Nanobody recognition of a transposase family protein

The target is a transposase family protein from Cyanophyceae: MDFYLDYILDLPGVKVESCTQIEGRILLGLRILGEGIVCHHCQQYTEQLHQNRPILVRDLPVFGRPVYLKIPRRQFYCPSCQRYPTERIDFLDIKRRHTQRYEQNIYERVKQSSMEQIGREEELSYHEIKEIFARGNKVQKKNRLETG

The starting nanobody, numbered sequentially rather than by an antibody scheme: QLQLQESGPGLVKPSETLSLTCTVSGGSIKISGYAWGWIRQPPGKGLEWIGHIYNLVYPDYNPSLENRVTISVDTSKNQFSLKLSSVTAADTAVYYCARKDSDYLQGSPSLFDYRGQGTLVTVSS

Co-folded model of the target and the binder:
């Protein structure tokens, strides 16, 4: 079962542990592959789990159904520098509630429609759509190669 | 302005099911990013988290109550509900419905940003 879901999901470093559907929405419970992290403060490896506070993250829909990912948010103790780094997730920016690919999809659609219409379609507040668009603009400005 | 209002019977017999409804006005429960849930305060005690549902897809219940609690949603009426089965006198409390703006999946009464006025439910013979 999870072989097919992992393949469809196509996100690095995770495996699907569960798939449920409620109110026409899909919830995928994910496991992060690996028992520890490299501390981003001191570059030493640690497996000393301090906390795991899972988060709920919006991803691209499947067959027209909204998809939410339940992702571990693991915090480790790094004995080398005595800090508590939080694991970073490749497909999710720090403190965001949407995957990078979801935000990119919203960004492209807002360019072709209104923020109010996209908010109704996605069940997102106007403020959240506006913030996603602002972040997408910064990424596009940074990525332009034609200016010099 | 967002408002939450509890409704339901104020008296429930032991072993029966406590059933409450929260009606939301001034905002839509369909808007993503919120949890909708229930807290209670037994007489003379602190607030106790009962449970909530995140983004209408992820219910999370207090482990001490999870085998007796169901939270459900009716988006067409902009309402959500609590059912607590097999009640005893220990379930006598003021019950509040509430909203939380948080991505935390574990509940705490202090994390809710809006709540109703509360409704007293007494469990008695």
């Amino acid at each position: 079962m999870d072989f097919y879901l992992d393949y469809i999901l196509d996100l690095p470093g995770v495996k699907v542990e569960s798939c449920t559907q409620i109110e026409g929405r899909i919830l995928l419970g994910l496991r992060i592959l690996g028992e520890g992290i490299v501390c981003h403060h001191c570059q030493q490896y640690t497996e000393q789990l301090h906390q795991n506070r899972p988060i709920l993250v919006r991803d691209l829909p499947v067959f027209g159904r909204p998809v939410y990912l339940k992702i571990p948010r693991r915090q480790f103790y790094c004995p080398s520098c005595q800090r508590y780094p939080t694991e970073r997730i490749d497909f999710l920016d720090i403190k965001r509630r949407h995957t990078q690919r979801y935000e990119q999809n919203i960004y492209e659609r807002v360019k072709q429609s209104s923020m109010e219409q996209i908010g109704r379609e996605e069940e997102l507040s106007y403020h959240e759509i506006k913030e996603i668009f602002a972040r997408g603009n910064k990424v596009q400005k940074k990525n332009r190669l034609e200016t010099g | 302005q967002l408002q939450l209002q509890e409704s339901g019977p104020g008296l429930v017999k032991p072993s029966e099911t406590l059933s409450l409804t929260c009606t939301v006005s001034g905002g839509s429960i369909k808007i993503s990013g919120y949890a909708w849930g229930w807290i209670r305060q037994p007489p003379g005690k602190g607030l106790e988290w009962i449970g909530h549902i995140y983004n209408l897809v992820y219910p999370d219940y207090n482990p001490s109550l999870e085998n007796r609690v169901t939270i459900s949603v009716d988006t067409s009426k902009n309402q959500f509900s609590l059912k607590l089965s097999s009640v005893t006198a220990a379930d006598t409390a003021v019950y509040y419905c509430a909203r939380k703006d948080s991505d935390y999946l574990q509940g705490s009464p202090s994390l809710f940003d809006y709540r109703g006025q509360g409704t007293l439910v007494t469990v008695s013979s």

All structures and outcomes here are predictions from a structural model, plausible but untested by measurement.

1. The binder mutations are Ile31 to Asn in CDR1 and Leu105 to Trp in CDR3. Ile31 rests against target Glu123 and Leu124, and Leu105 against target Pro54 and Lys70. The variant ranks far lower than the start, which remains the current lead. The model cannot place it reliably, so its contacts are unknown. Lost hydrophobic surface at 31, excess bulk at 105, or both may be responsible.

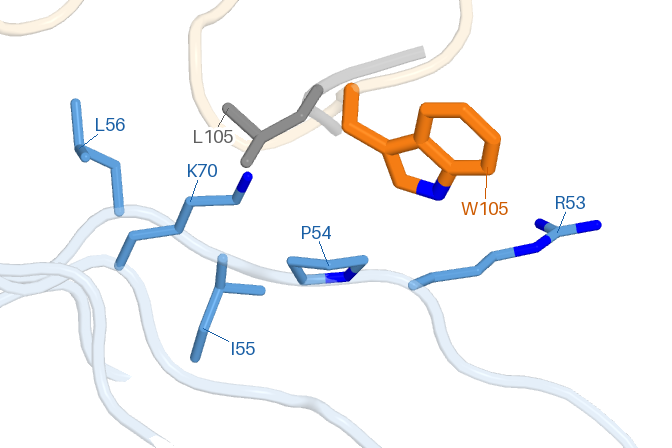
Leu105 to Trp, overlaid on the starting pose near target Pro54 and Lys70, with the old side chain gray, the new orange and target residues blue. The close-ups each come from a single predicted structure, whose polar contacts are dashed; a bond that most other predictions lack is treated as absent in the text.

2. In CDR2, binder Leu56 and Val57 both change to Tyr. Each originally touches target Arg25, and Val57 also meets target Tyr68. This pair comes out far behind in the prediction and is dropped. No dependable binding geometry emerges; two large rings may not fit where aliphatic side chains lie against the target's strands.

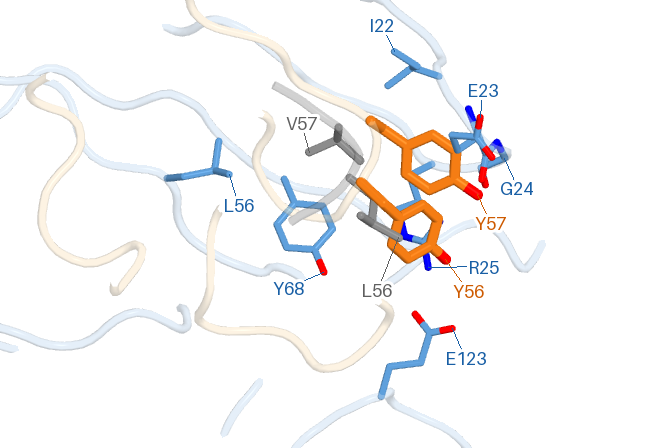
Binder Leu56 to Tyr and Val57 to Tyr, overlaid on the starting pose near target Arg25 and Tyr68.

3. Tyr54 to His alters a CDR2 residue that only grazes target Leu56. The variant is superior by the score and becomes the current lead. His54 makes the same marginal contact, so the contacts do not explain the gain, although a smaller ring may be easier to accommodate.

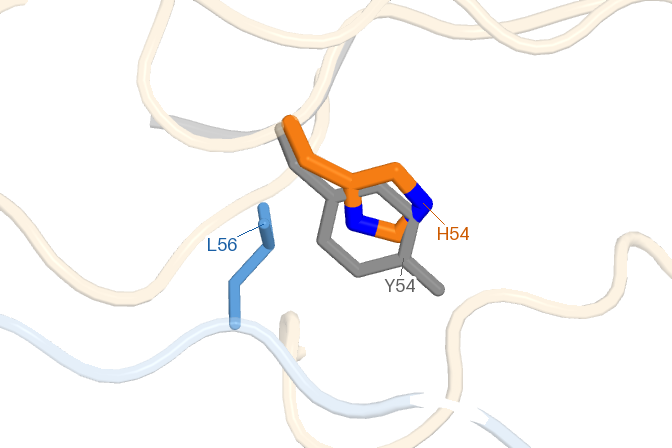
Tyr54 to His beside target Leu56.

4. Pro59 to Ile in CDR2 accompanies Asp103 to Thr in CDR3. Pro59 brushes target Ile22, while Asp103 forms a salt bridge with target Arg97. The combination ranks higher, and both mutations are kept. Ile59 now sits against Ile22, whereas Thr103 only skims target Ile55 and Arg97. Better hydrophobic contact may outweigh the lost salt bridge, but the two effects cannot be separated.

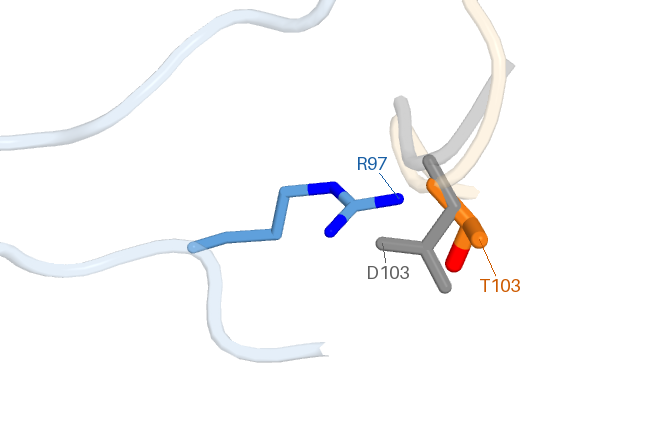
Asp103 to Thr beside target Arg97.

5. This variant combines Ser32 to Ile in CDR1 with Gln106 to Glu in CDR3. Ser32 hydrogen-bonds to target Tyr68 and, backbone to backbone, to target Glu123; Gln106 just reaches target Arg53. The pair is computed to be strongly unfavorable and is discarded. Ile32 keeps the backbone bond but merely leans on Tyr68, and Glu106 gains a salt bridge with Arg53. That bridge may be poor compensation for losing a small polar residue at 32.

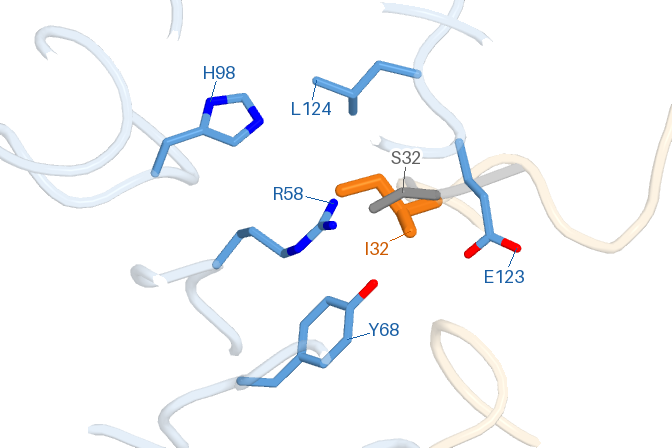
Ser32 to Ile among target Tyr68, Glu123 and Leu124.

6. Ser32 to Ile is now paired with His54 to Leu. In the current lead, the serine bonds to target Tyr68 and Glu123, and the histidine lightly touches target Leu56. The variant is far inferior by the score and is not kept. Ile32 again loses the Tyr68 hydrogen bond, while Leu54 remains a marginal contact. Suspicion falls on the shared, bulkier isoleucine, though neither variant isolates it.

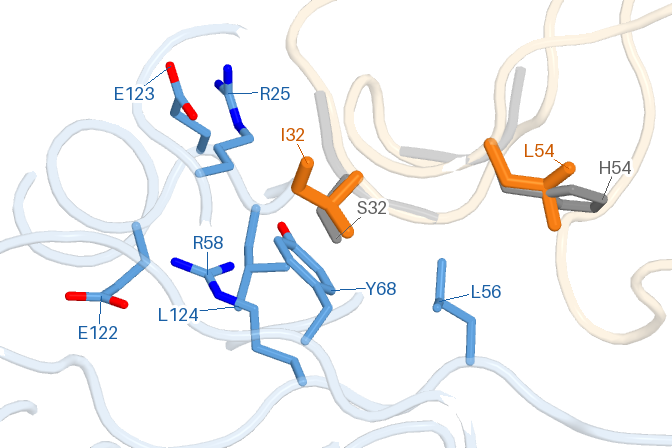
Ser32 to Ile and His54 to Leu, with target Leu56, Tyr68 and Glu123.

7. CDR3 receives Thr103 to Tyr and Ser110 to Gly. Thr103 skims target Ile55 and Arg97, and Ser110 has no consistent target partner. The variant ranks about level with the current lead, which stays. Tyr103 lies against target Ile55 and Lys95 and hydrogen-bonds to target Arg73, while binder Leu105 gains a backbone bond with target Pro54. These additions bring no net benefit, perhaps because glycine's flexibility offsets them.

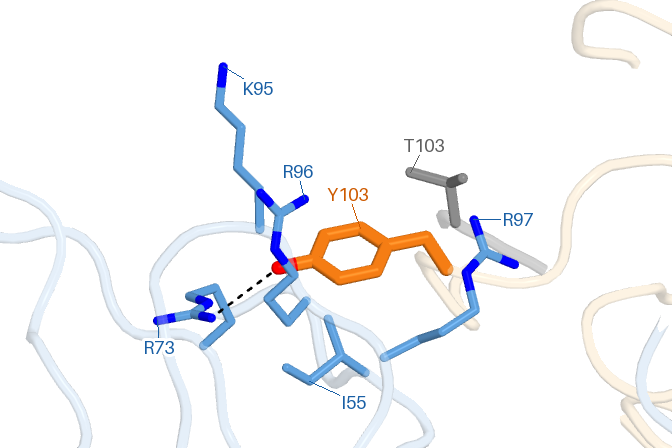
Thr103 to Tyr near target Ile55, Arg73 and Lys95.

8. Lys30 to Gln in CDR1 comes with Ile59 to Leu in CDR2. Lys30 lies along target Glu123 and forms a salt bridge with it; Ile59 contacts target Ile22. The prediction is essentially unchanged, and neither mutation is adopted. Gln30 hydrogen-bonds to Glu123, and Leu59 still meets Ile22. Each replacement probably preserves enough of the original chemistry, polar at 30 and hydrophobic at 59.

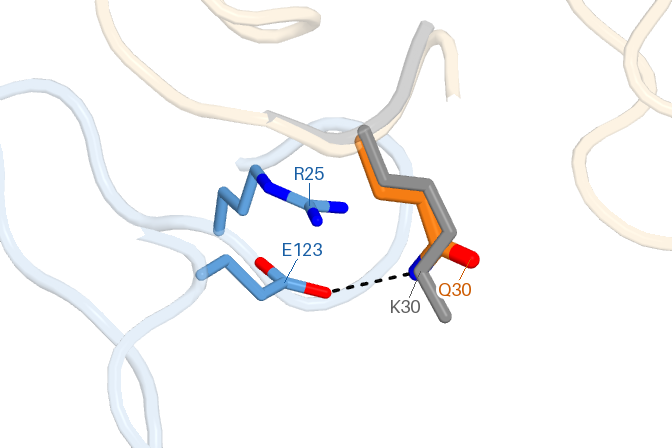
Lys30 to Gln near target Arg25 and Glu123.

9. The binder takes Leu56 to Phe and Leu105 to Val. The first leucine rests on target Arg25, the second on target Pro54 and Ile55. The result ranks far lower and is set aside. Phe56 keeps the Arg25 contact, and Val105 keeps Pro54 but loses Ile55. Backbone bonds form from Val105 to Pro54 and from binder Thr103 to target Leu56, yet binder Lys30 loses its packing and salt bridge with target Glu123. The altered shapes may shift the binder at CDR1's expense.

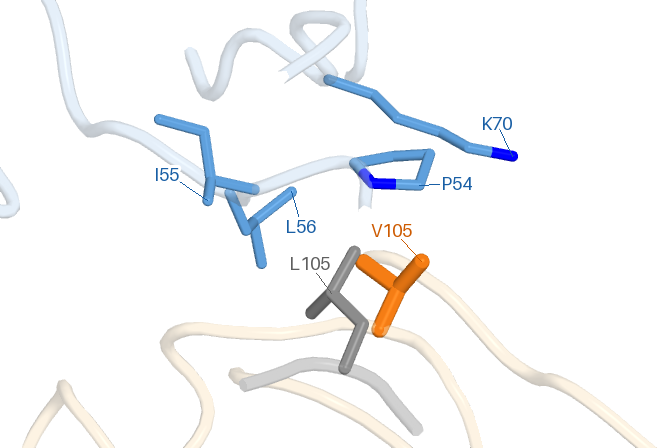
Leu105 to Val near target Pro54, Ile55 and Lys70.

10. Asn55 to Ser in CDR2 joins Ser102 to Asp in CDR3. Asn55 sits against target Tyr68, and Ser102 grazes target Arg97. This variant comes out ahead in the prediction and becomes the current lead. Both contacts persist, and the differences appear elsewhere. Binder Ile31 settles against target Leu124, and binder Thr103 gains packing with target Ile55 and a backbone bond with target Leu56, although binder Tyr58 loses its hydrogen bond to target Lys70. A smaller residue at 55, a short acidic one near Arg97, or both may seat the loops better.

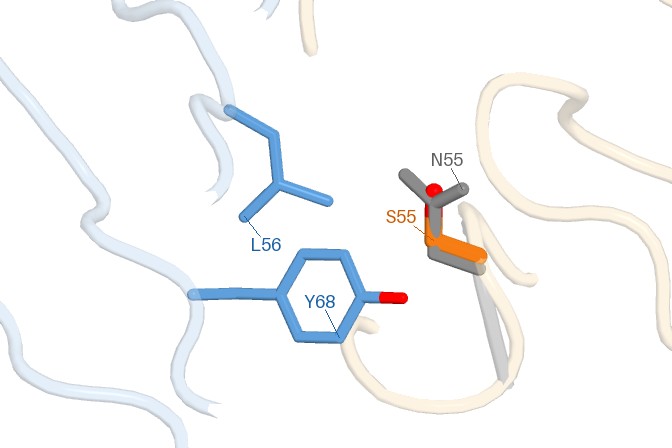
Asn55 to Ser beside target Leu56 and Tyr68.

11. The CDR3 mutations here are Asp101 to Asn and Leu105 to Tyr. Asp101 forms a salt bridge with target Arg97; Leu105 nestles among target Pro54, Ile55, Leu56 and Lys70 and bonds to the Pro54 backbone. By the score the variant is far inferior, so the current lead stands. Both new residues make only glancing contacts. Binder Ile31 and Thr103 lose their recent gains, though binder Tyr58 regains its Lys70 bond. Charge removal and an oversized ring are both plausible causes.

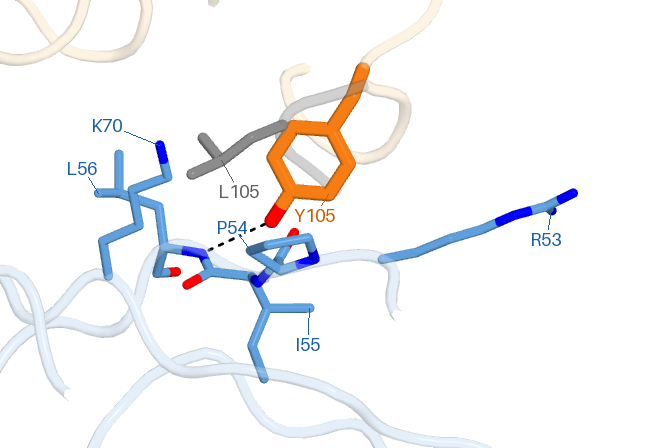
Leu105 to Tyr near target Arg53, Pro54 and Ile55.

12. In CDR2, His54 to Tyr is combined with Tyr58 to Val. His54 now lies against target Leu56, and Tyr58 against target Lys70. The pair comes out far behind and is dropped. Tyr54 retains its contact, while Val58 leaves Lys70 for target Leu27 and Leu56. Binder Ser32 trades its hydrogen bond with target Tyr68 for simple packing, and binder Thr103 loses its hold on target Ile55 and Leu56. Variant 3 suggests that restoring Tyr54 accounts for some of the cost.

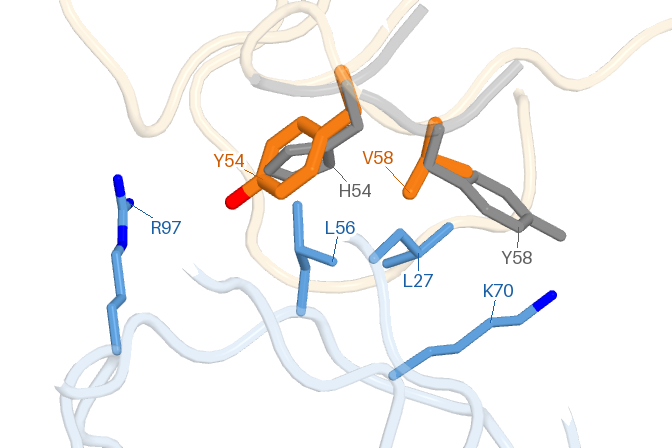
His54 to Tyr and Tyr58 to Val, with target Leu27, Leu56 and Lys70.

13. Asp102 to Ile alone replaces a binder residue in light contact with target Arg97. It is computed to be highly unfavorable, and aspartate stays. Ile102 reaches target Leu56, but binder Thr103 loses its backbone bond to that residue. Binder Thr103 and Tyr104 both come away from target Ile55, although Tyr104 gains a hydrogen bond to target Arg73. The larger, hydrophobic side chain seems to make its own contact by displacing its neighbors.

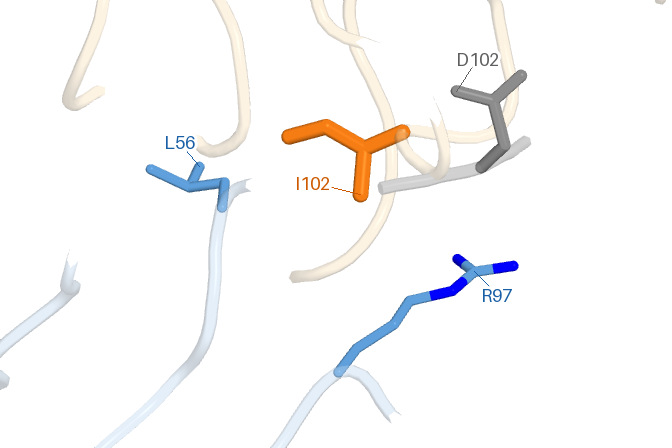
Asp102 to Ile near target Leu56 and Arg97.

14. Asp102 to Glu lengthens the same binder side chain, at the edge of target Arg97, while preserving its charge. The variant ranks far lower and is not carried forward. Glu102 also just brushes Arg97, so the contacts offer no explanation. Negative charge alone appears insufficient, and the loop may need a short side chain here.

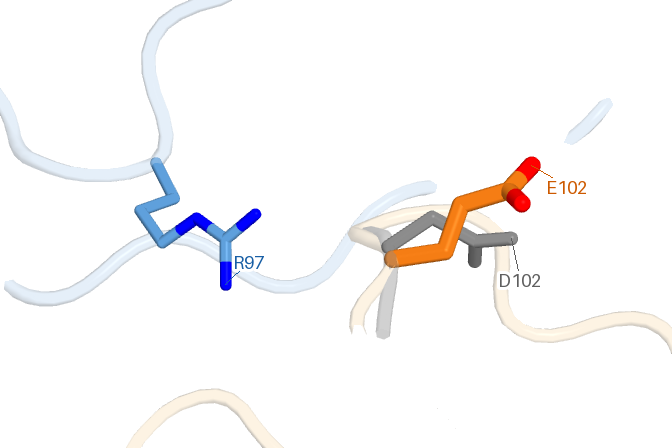
Asp102 to Glu beside target Arg97.

15. Ser55 to Ala and Tyr58 to Glu change CDR2 residues that touch target Tyr68 and Lys70, respectively. The prediction puts this variant far behind the current lead, which is retained. Both contacts survive, and Glu58 adds a salt bridge with Lys70 and contact with target Leu27. However, binder Ser32 loses its Tyr68 hydrogen bond, and binder Thr103 and Tyr104 lose packing with target Ile55 and Arg53, respectively. These scattered losses probably outweigh the new charge pair.

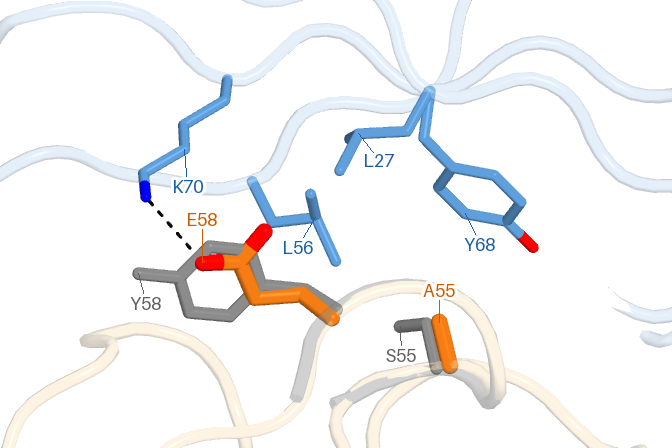
Ser55 to Ala and Tyr58 to Glu, with target Leu27, Tyr68 and Lys70.

16. Binder Ser32 to Asn is paired with Gln106 to Thr. Ser32 bonds to target Tyr68 and the backbone of target Glu123, while Gln106 grazes target Arg53. The variant is much inferior by the score and is discarded. Asn32 keeps both bonds and adds packing against Tyr68 and target Leu124; Thr106 makes no lasting contact. The contacts give no clear cause, though crowding at 32 or the loss of Gln106 would each also fit variant 5.

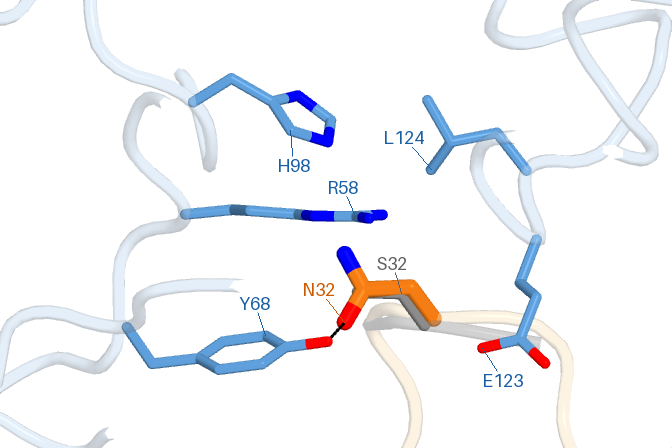
Ser32 to Asn among target Tyr68, Glu123 and Leu124.

The best design overall is variant 10, which carries Tyr54 to His, Asn55 to Ser, Pro59 to Ile, Ser102 to Asp and Asp103 to Thr. It ranks far higher than the start, and its interface is predicted with moderate confidence.

Its sequence: QLQLQESGPGLVKPSETLSLTCTVSGGSIKISGYAWGWIRQPPGKGLEWIGHIHSLVYIDYNPSLENRVTISVDTSKNQFSLKLSSVTAADTAVYYCARKDDTYLQGSPSLFDYRGQGTLVTVSS

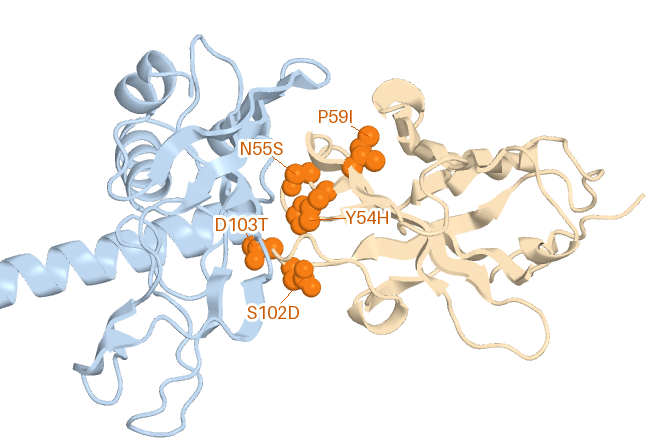
The final complex, with the target pale blue, the binder pale orange and side chains that differ from the start as orange spheres.

The predictions favor a binder that engages this target with all three loops. In CDR1, they favor lysine at 30 facing target Glu123, with glutamine apparently tolerated, hydrophobic Ile31 against target Leu124, and small, polar Ser32 bonded to target Tyr68. The backbones of binder Ser32 and Gly33 hold target Glu123 and Arg97. In CDR2, the preferred set is histidine at 54, serine at 55, aliphatic residues at 56 and 57 against target Arg25, tyrosine at 58 on target Lys70, and isoleucine or leucine at 59 near target Ile22.

In CDR3, they favor Asp101 paired with target Arg97, a short aspartate at 102, and Thr103, Tyr104 and Leu105 lying along target Arg53 to Leu56, secured by packing and backbone hydrogen bonds. They argue most directly against isoleucine or glutamate at 102. Paired mutations also caution against larger residues at 32, aromatic rings at binder positions 56 and 57, and replacing Tyr58 or Leu105. An added salt bridge or hydrophobic contact is not enough when the existing fit is disturbed.